Nanobody mutations against an HTH LytTR-type domain

The target is an HTH LytTR-type domain-containing protein from Allomuricauda.

Target sequence: MTANNNIIVIPEGNRRHFFKSNEIDWIQADKYYVNVYSKKGRTLLRITLKKLMEILPSNFIRTNRSTLVNVNSIRMITKNKVNSTITLNNDMEISISNNYCKDLEELLFV

Starting nanobody, numbered sequentially along the chain like the target: QVQLQESGGGLVQPGGSLRLSCAASGDLGLVLQMGWYRQAPGHQRELVAVKQVRGGTDYTESVKGRFTISRDNARKMVYLQMNSLKPEDTAVYYCNARILERNGLTYYGYDYWGQGTQVTVSS

A model of the two together, with the target as the first chain:
């Protein structure tokens, strides 16, 4: 909706990757790599979620051990007994275990 | 529904200060974040400052150290203290809130915007 001038600079070895803050919708780690899902598509980077969380602005929340979600990309959250589902503005669905959903509620819902 | 009302704008000389206020009213759900955006003539609306309800605070680089966002949950207010104002800070400032509203088992996200308050920094 609104342009965001903040630029996220993600280092990878001797390279620098540039993203606008709201360009990134969600991030998923697999071992030593992360997939950054943005308006540019999928970008595979060799960086840990821990280091990435030190770089990212505060609108990225951790929804499980391997996933970060941009709160500005959340269209809805549906709670179920076993798992909850985050649906993004692009209709991508991200499943959250209820252990993380309980923690997410403490983090998000005051 | 939720309504946001800004106040505190005005004309100020370079180096001066202003404090913007934003009052949230209506049937509030779960507020994820509140923030301030600004738009100068001929420019796109840009983020100034945002505060997550349980998270951190982010500022655009050009205002770091000069602007401070704060929130009063009891009064349902968010503030922007603007110090050391410069002509390039001249813009209409908008309050924004992203709110999750519950309907059954689903929380739906909505963005709410105020009408804007003019800040003019001119000698």

All structures and binding effects here are computed predictions, not measurements, and they may be mistaken.

Round 1. What happens when the binder takes D58W in CDR2 with R98S and T106Q in CDR3? Result: predicted affinity is far lower. In the starting design, binder Arg98 hydrogen-bonds to the backbone of target Ile74, Thr106 rests against target Met76, and Asp58 has no lasting contact. The mutant cannot be placed reliably on the target, and no single mutation can be blamed.

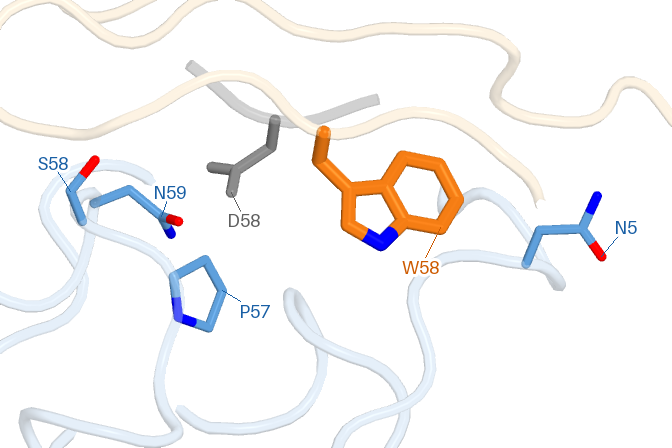
D58W near target Pro57, Ser58 and Asn59, with the old side chain gray, the new one orange and target residues blue. Throughout, dashed lines are the polar contacts of just the one model drawn; a bond that most other predictions lack is treated as absent in the text.

Round 2. How does the binder fare with D58Y, L100V and T106N? Result: it comes out far behind in the prediction. The mutations alter the Met76 contact residue and shorten CDR3 Leu100, which only grazes target Ile77. Again no dependable binding arrangement emerges, and the effects cannot be separated.

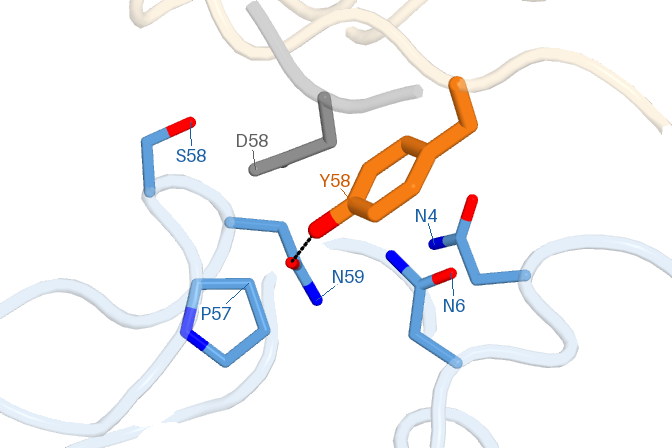
D58Y near target Pro57, Ser58 and Asn59.

Round 3. What does L100T do alone? Result: the mutant is expected to be a much weaker binder. A smaller, polar threonine replaces leucine, and the model finds no convincing complex. Leucine's faint contact with target Ile77 does not explain so large an effect.

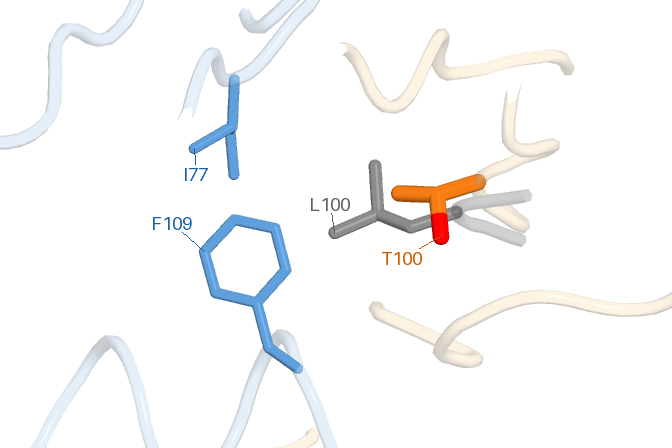
L100T beside target Ile77 and Phe109.

Round 4. What about a larger aromatic ring in CDR3, Y107W? Result: predicted affinity is lower. Binder Tyr107 pairs backbone to backbone with Ile77 in a target strand. Tryptophan has the same backbone groups, yet its placement is uncertain, so the bulkier ring may fit poorly.

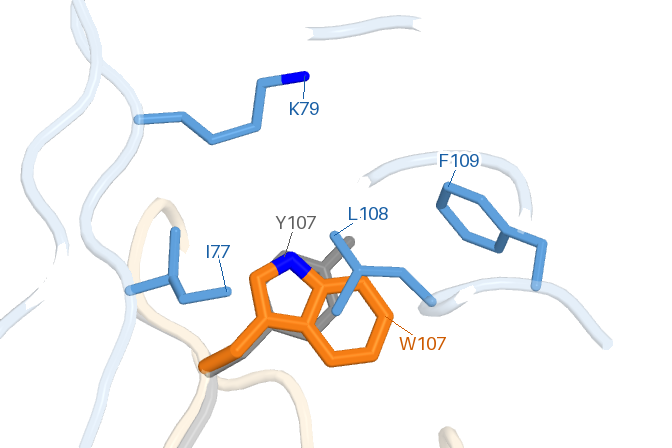
Y107W near target Ile77, Lys79, Leu108 and Phe109.

Round 5. How does leucine's isomer do, in L100I? Result: this design falls far behind in the prediction, with no trustworthy placement near target Ile77. Isoleucine, threonine and valine all branch next to the backbone, which might disturb CDR3 in this particular parent sequence, but the contacts cannot confirm that.

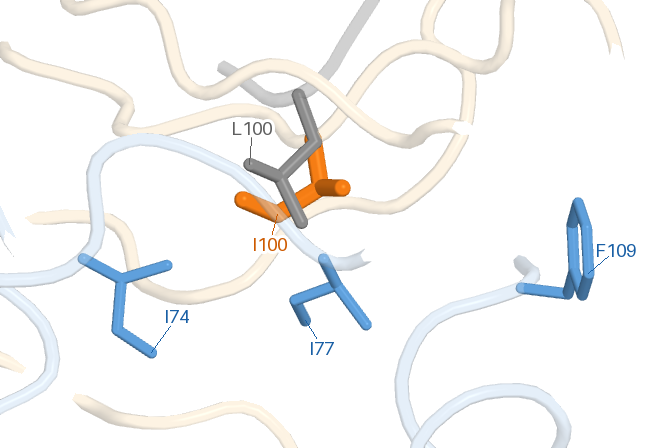
L100I near target Ile74, Ile77 and Phe109.

Round 6. What follows from R54F, which trades a charge for a ring in CDR2? Result: the mutant comes out ahead in the prediction and becomes the parent sequence. Arginine lay against target Leu107, while phenylalanine reaches Leu104 too. A nonpolar side chain plausibly suits these helix leucines better. The binder also shifts, and its Asp58 now meets target Ser58.

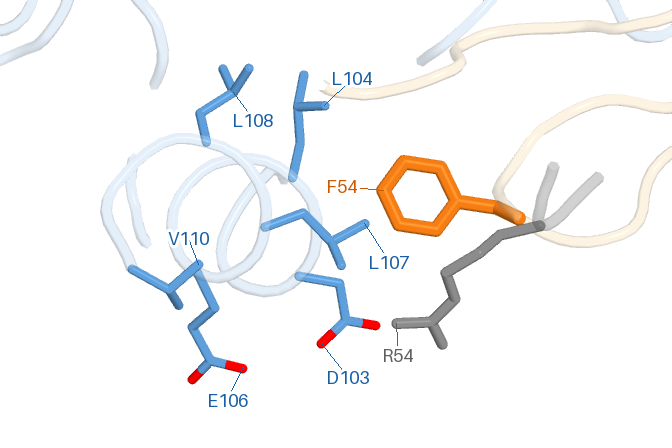
R54F beside target Leu104, Leu107 and Leu108.

Round 7. And if that ring becomes aliphatic, with F54L? Result: predicted affinity is higher, and Leu54 is carried forward. It keeps target Leu107 but lets go of Leu104. Elsewhere, binder Arg45 gains target Met1, and Leu100 loses its packing against Ile77. These contacts do not explain the gain, though a compact hydrophobic group may settle more easily.

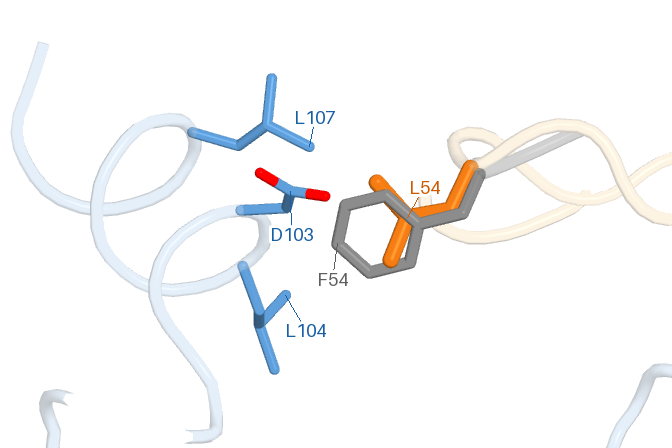
F54L near target Asp103, Leu104 and Leu107.

Round 8. What is the effect of L30A in CDR1? Result: the design is expected to be a weaker binder. Binder Leu30 covers target Leu107 and Leu108, whereas alanine reaches only Leu107, and the contact of Arg45 with target Met1 disappears. Reduced hydrophobic cover is a likely cost here.

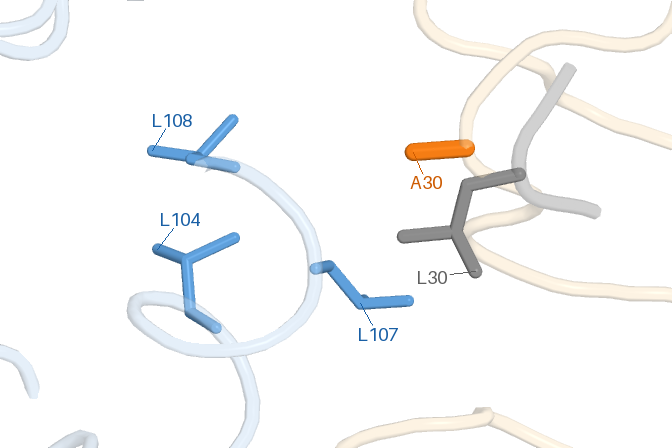
L30A facing target Leu104, Leu107 and Leu108.

Round 9. What does shortening a CDR2 amide, Q52N, do? Result: predicted affinity is much lower. Glutamine packs against and hydrogen-bonds to target Ser58; asparagine bonds to its backbone without that packing. Binder Gln33 exchanges a hydrogen bond to target Asn72 for contacts with Asn59 and Val71, and Leu100 regains Ile77. This mixed exchange leaves the size of the drop unexplained.

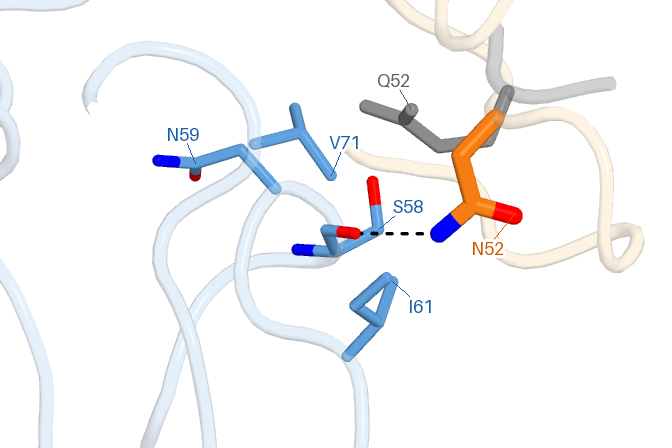
Q52N near target Ser58, Asn59, Ile61 and Val71.

Round 10. What if L30A and Q52N come together with G109A in CDR3? Result: the combination comes out ahead in the prediction, and all three enter the parent sequence. Binder Ala109 keeps glycine's backbone pairing with target Arg75 and adds packing against Ile74, as a methyl group can. Ala30 touches target Leu108, Asn52 bonds to the Ser58 backbone, and Leu54 gains Ile61, while hydrogen bonds to target Asn72 and Thr78 are lost. Since L30A and Q52N each trailed alone, G109A may tip the balance, but it is never tested separately.

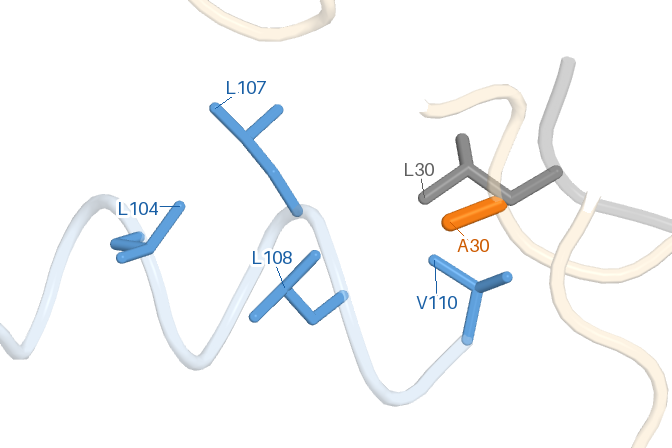
L30A near target Leu104, Leu107, Leu108 and Val110.

Round 11. How does T57I in CDR2 compare? Result: predicted affinity is essentially unchanged, and the parent sequence stays. Threonine and isoleucine both merely brush target Ser58, so the added hydrophobic surface seems to find little use.

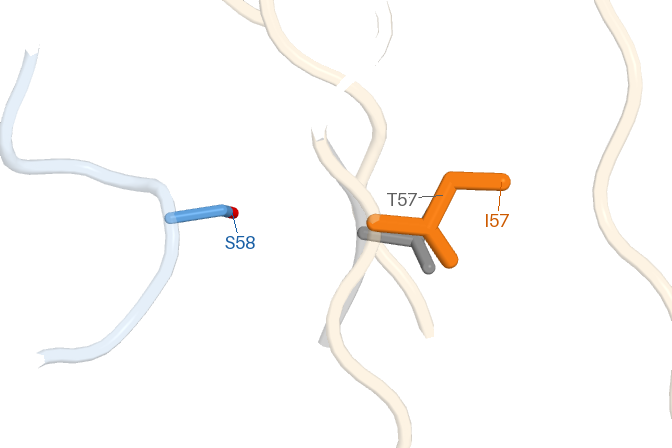
T57I beside target Ser58.

Round 12. What happens next door with D58L? Result: the mutant is expected to be a far weaker binder. By now binder Asp58 packs against target Pro57 and Ser58 and hydrogen-bonds to the serine's backbone and side chain. Leucine's side chain cannot hydrogen-bond and keeps only Pro57. Binder Arg98 also loses its contacts with target Val71 and Asn72. Despite new packing on the target's leucines, this loop appears to need a polar partner.

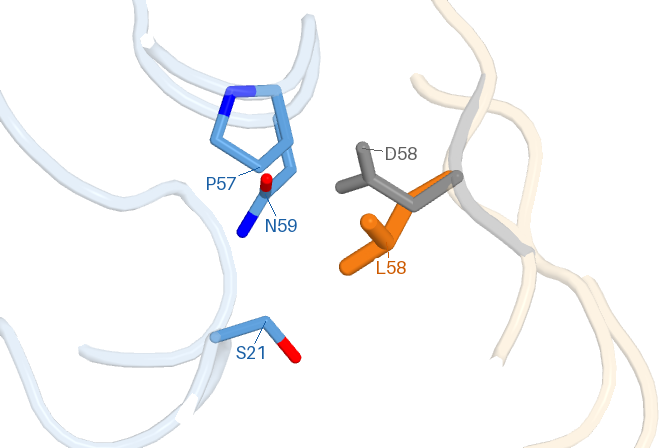
D58L near target Ser21, Pro57 and Asn59, with the old binder laid onto the new pose.

Round 13. What does removing a CDR3 side chain, R98G, do? Result: the design comes out behind in the prediction. Binder Arg98 hydrogen-bonds to the backbone of target Val71 and Ile74 and lies against Asn72. Glycine only skims target Met1, and new packing of Ala109 against target Arg75 apparently cannot compensate.

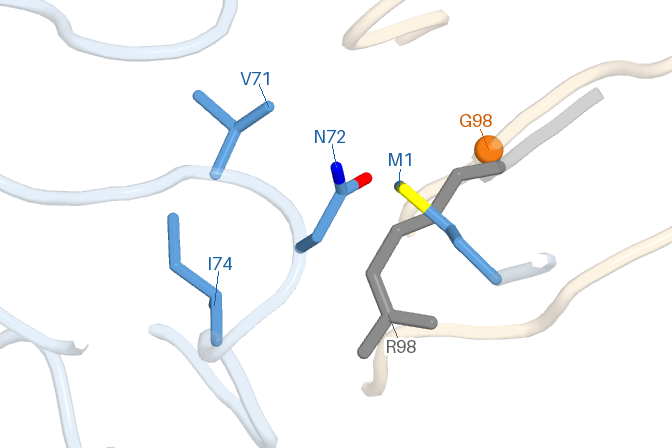
R98G near target Met1, Val71, Asn72 and Ile74.

Round 14. How does a negative charge fare, in T57D? Result: predicted affinity is lower. Aspartate, like threonine, hardly reaches target Ser58, so the effect seems indirect. Binder Asn52 loses its bond to that serine's backbone, Val53 leaves target Leu107 and Leu100 leaves Leu108, although CDR3 gains contacts with target Thr78 and Lys79.

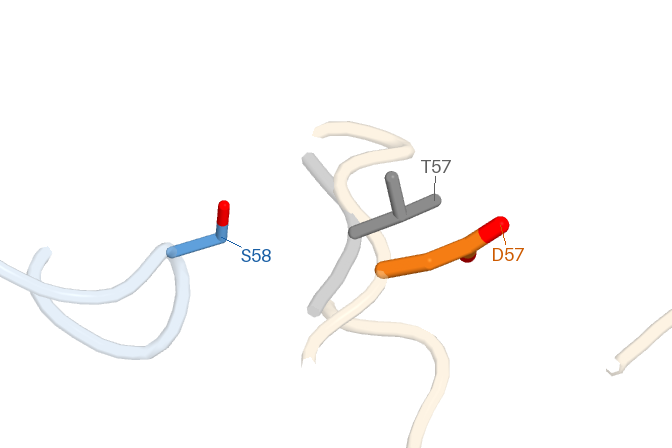
T57D beside target Ser58.

Round 15. What do T57I and L100T do together? Result: the pair is expected to make a stronger binder, and both join the parent sequence. Ile57 still just brushes target Ser58, and Thr100 gives up leucine's packing against Ile77 and Leu108. Meanwhile binder Asn52 gains target Ile61, and Tyr107 hydrogen-bonds to the Val110 backbone. T57I alone was neutral, which points to L100T or the pairing, perhaps through a resettling of the loops. Compared with round 3, the same mutation meets a different background and a different fate.

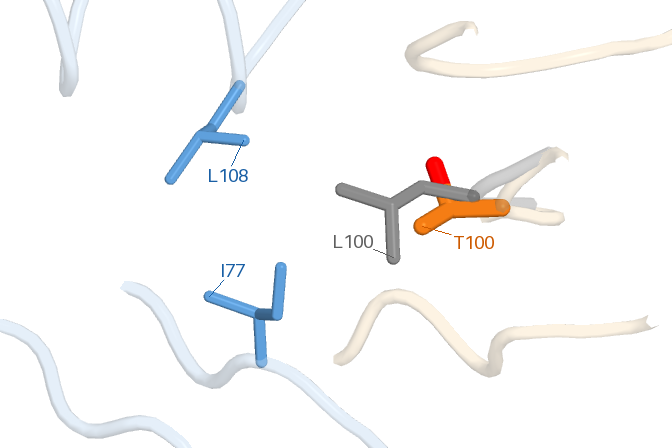
L100T near target Ile77 and Leu108.

Round 16. What about a polar side chain in CDR3, L105N? Result: the prediction puts it about level with the parent sequence, which is retained. Asparagine preserves the backbone pairing with target Lys79 but loses leucine's packing there, and binder Asn52 slips off target Ile61. The backbone seems to matter more than the side chain at this position.

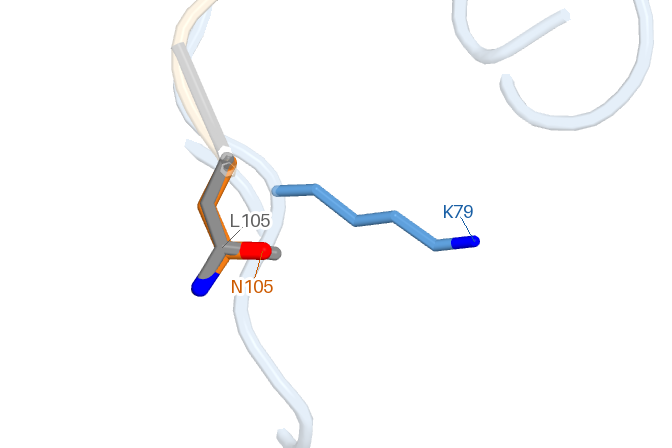
L105N beside target Lys79.

Round 17. How does CDR3 respond to R98K, T100L and Y107G? Result: predicted affinity is far lower, and the binder shifts. Lys98 touches target Val71 and Asn72 without arginine's backbone hydrogen bonds. Gly107 still pairs with target Ile77 but loses tyrosine's packing against Phe109 and its bond to Val110. Leu100 recovers target Ile77 and Leu108. The lost interactions probably outweigh that recovery, though no mutation is isolated.

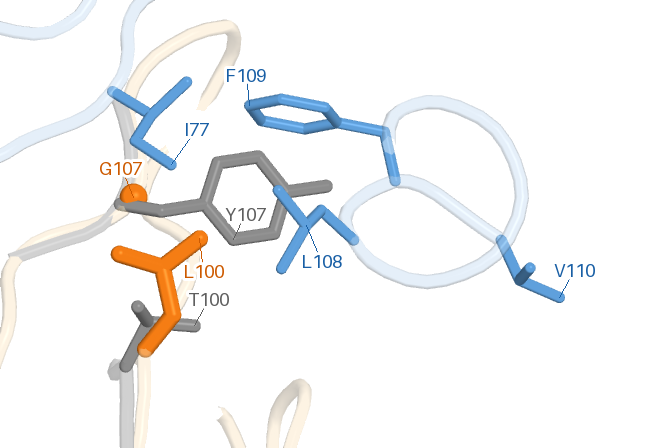
Y107G and T100L near target Ile77, Leu108, Phe109 and Val110.

Round 18. What comes of L32M in CDR1, V50I in CDR2 and R102L in CDR3? Result: the design lands behind in the prediction. Met32 adds target Leu108 to leucine's contact with Val71. Position 50 still only grazes target Ser58, and position 102 remains without a steady partner. Binder Gln33 trades target Asn59 for a bond to Asn72, and Leu105 loses its backbone pairing with Lys79. That loss may be the cost, but its source is unclear.

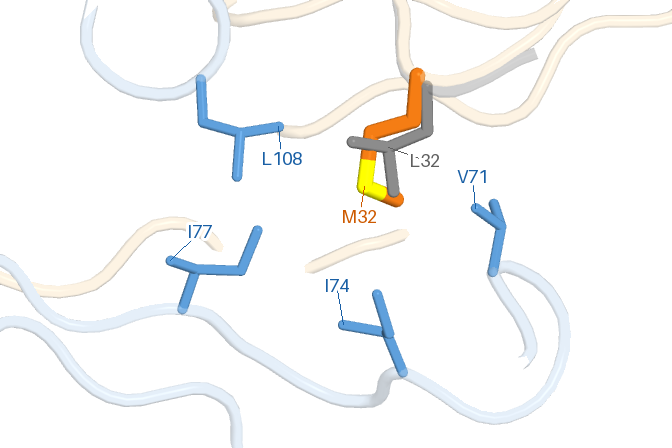
L32M near target Val71, Ile74, Ile77 and Leu108.

The best design is the one from round 15, carrying L30A, Q52N, R54L, T57I, L100T and G109A. It comes out far ahead of the start in the prediction, with a confidently modelled interface.

Final sequence: QVQLQESGGGLVQPGGSLRLSCAASGDLGAVLQMGWYRQAPGHQRELVAVKNVLGGIDYTESVKGRFTISRDNARKMVYLQMNSLKPEDTAVYYCNARITERNGLTYYAYDYWGQGTQVTVSS

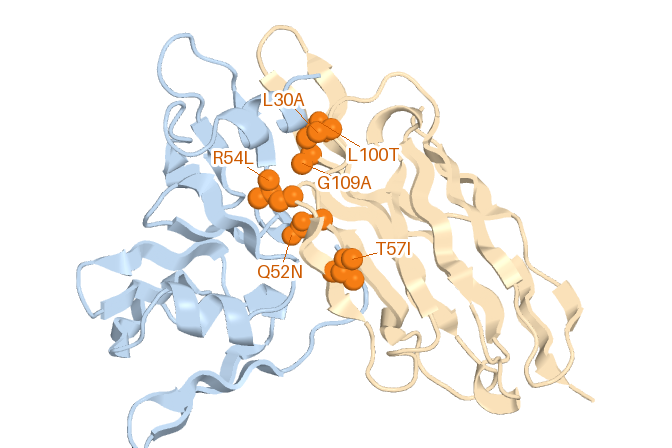
The final complex, with the target pale blue, the binder pale orange and side chains that differ from the start as orange spheres.

What does this target want from a binder? The predictions favor a CDR3 that pairs its backbone with the target, through binder Leu105, Tyr107 and Ala109 opposite Lys79, Ile77 and Arg75, while Thr106 and Tyr108 cover target Met76. They favor arginine at binder position 98 to bond with the backbone of target Val71 and Ile74, tyrosine at 107 to reach target Phe109 and Val110, and aspartate at 58 to hydrogen-bond with target Ser58. The target's helix leucines and Ile61 suit nonpolar partners, with leucine preferred at binder position 54.

The predictions disfavor leucine at binder position 58, aspartate at 57, glycine at 98 and, at least in the starting design, tryptophan at 107. Ala30, Asn52 and Thr100 are favored only in the combinations seen here, with Ala109 present, so none should be assumed to help alone.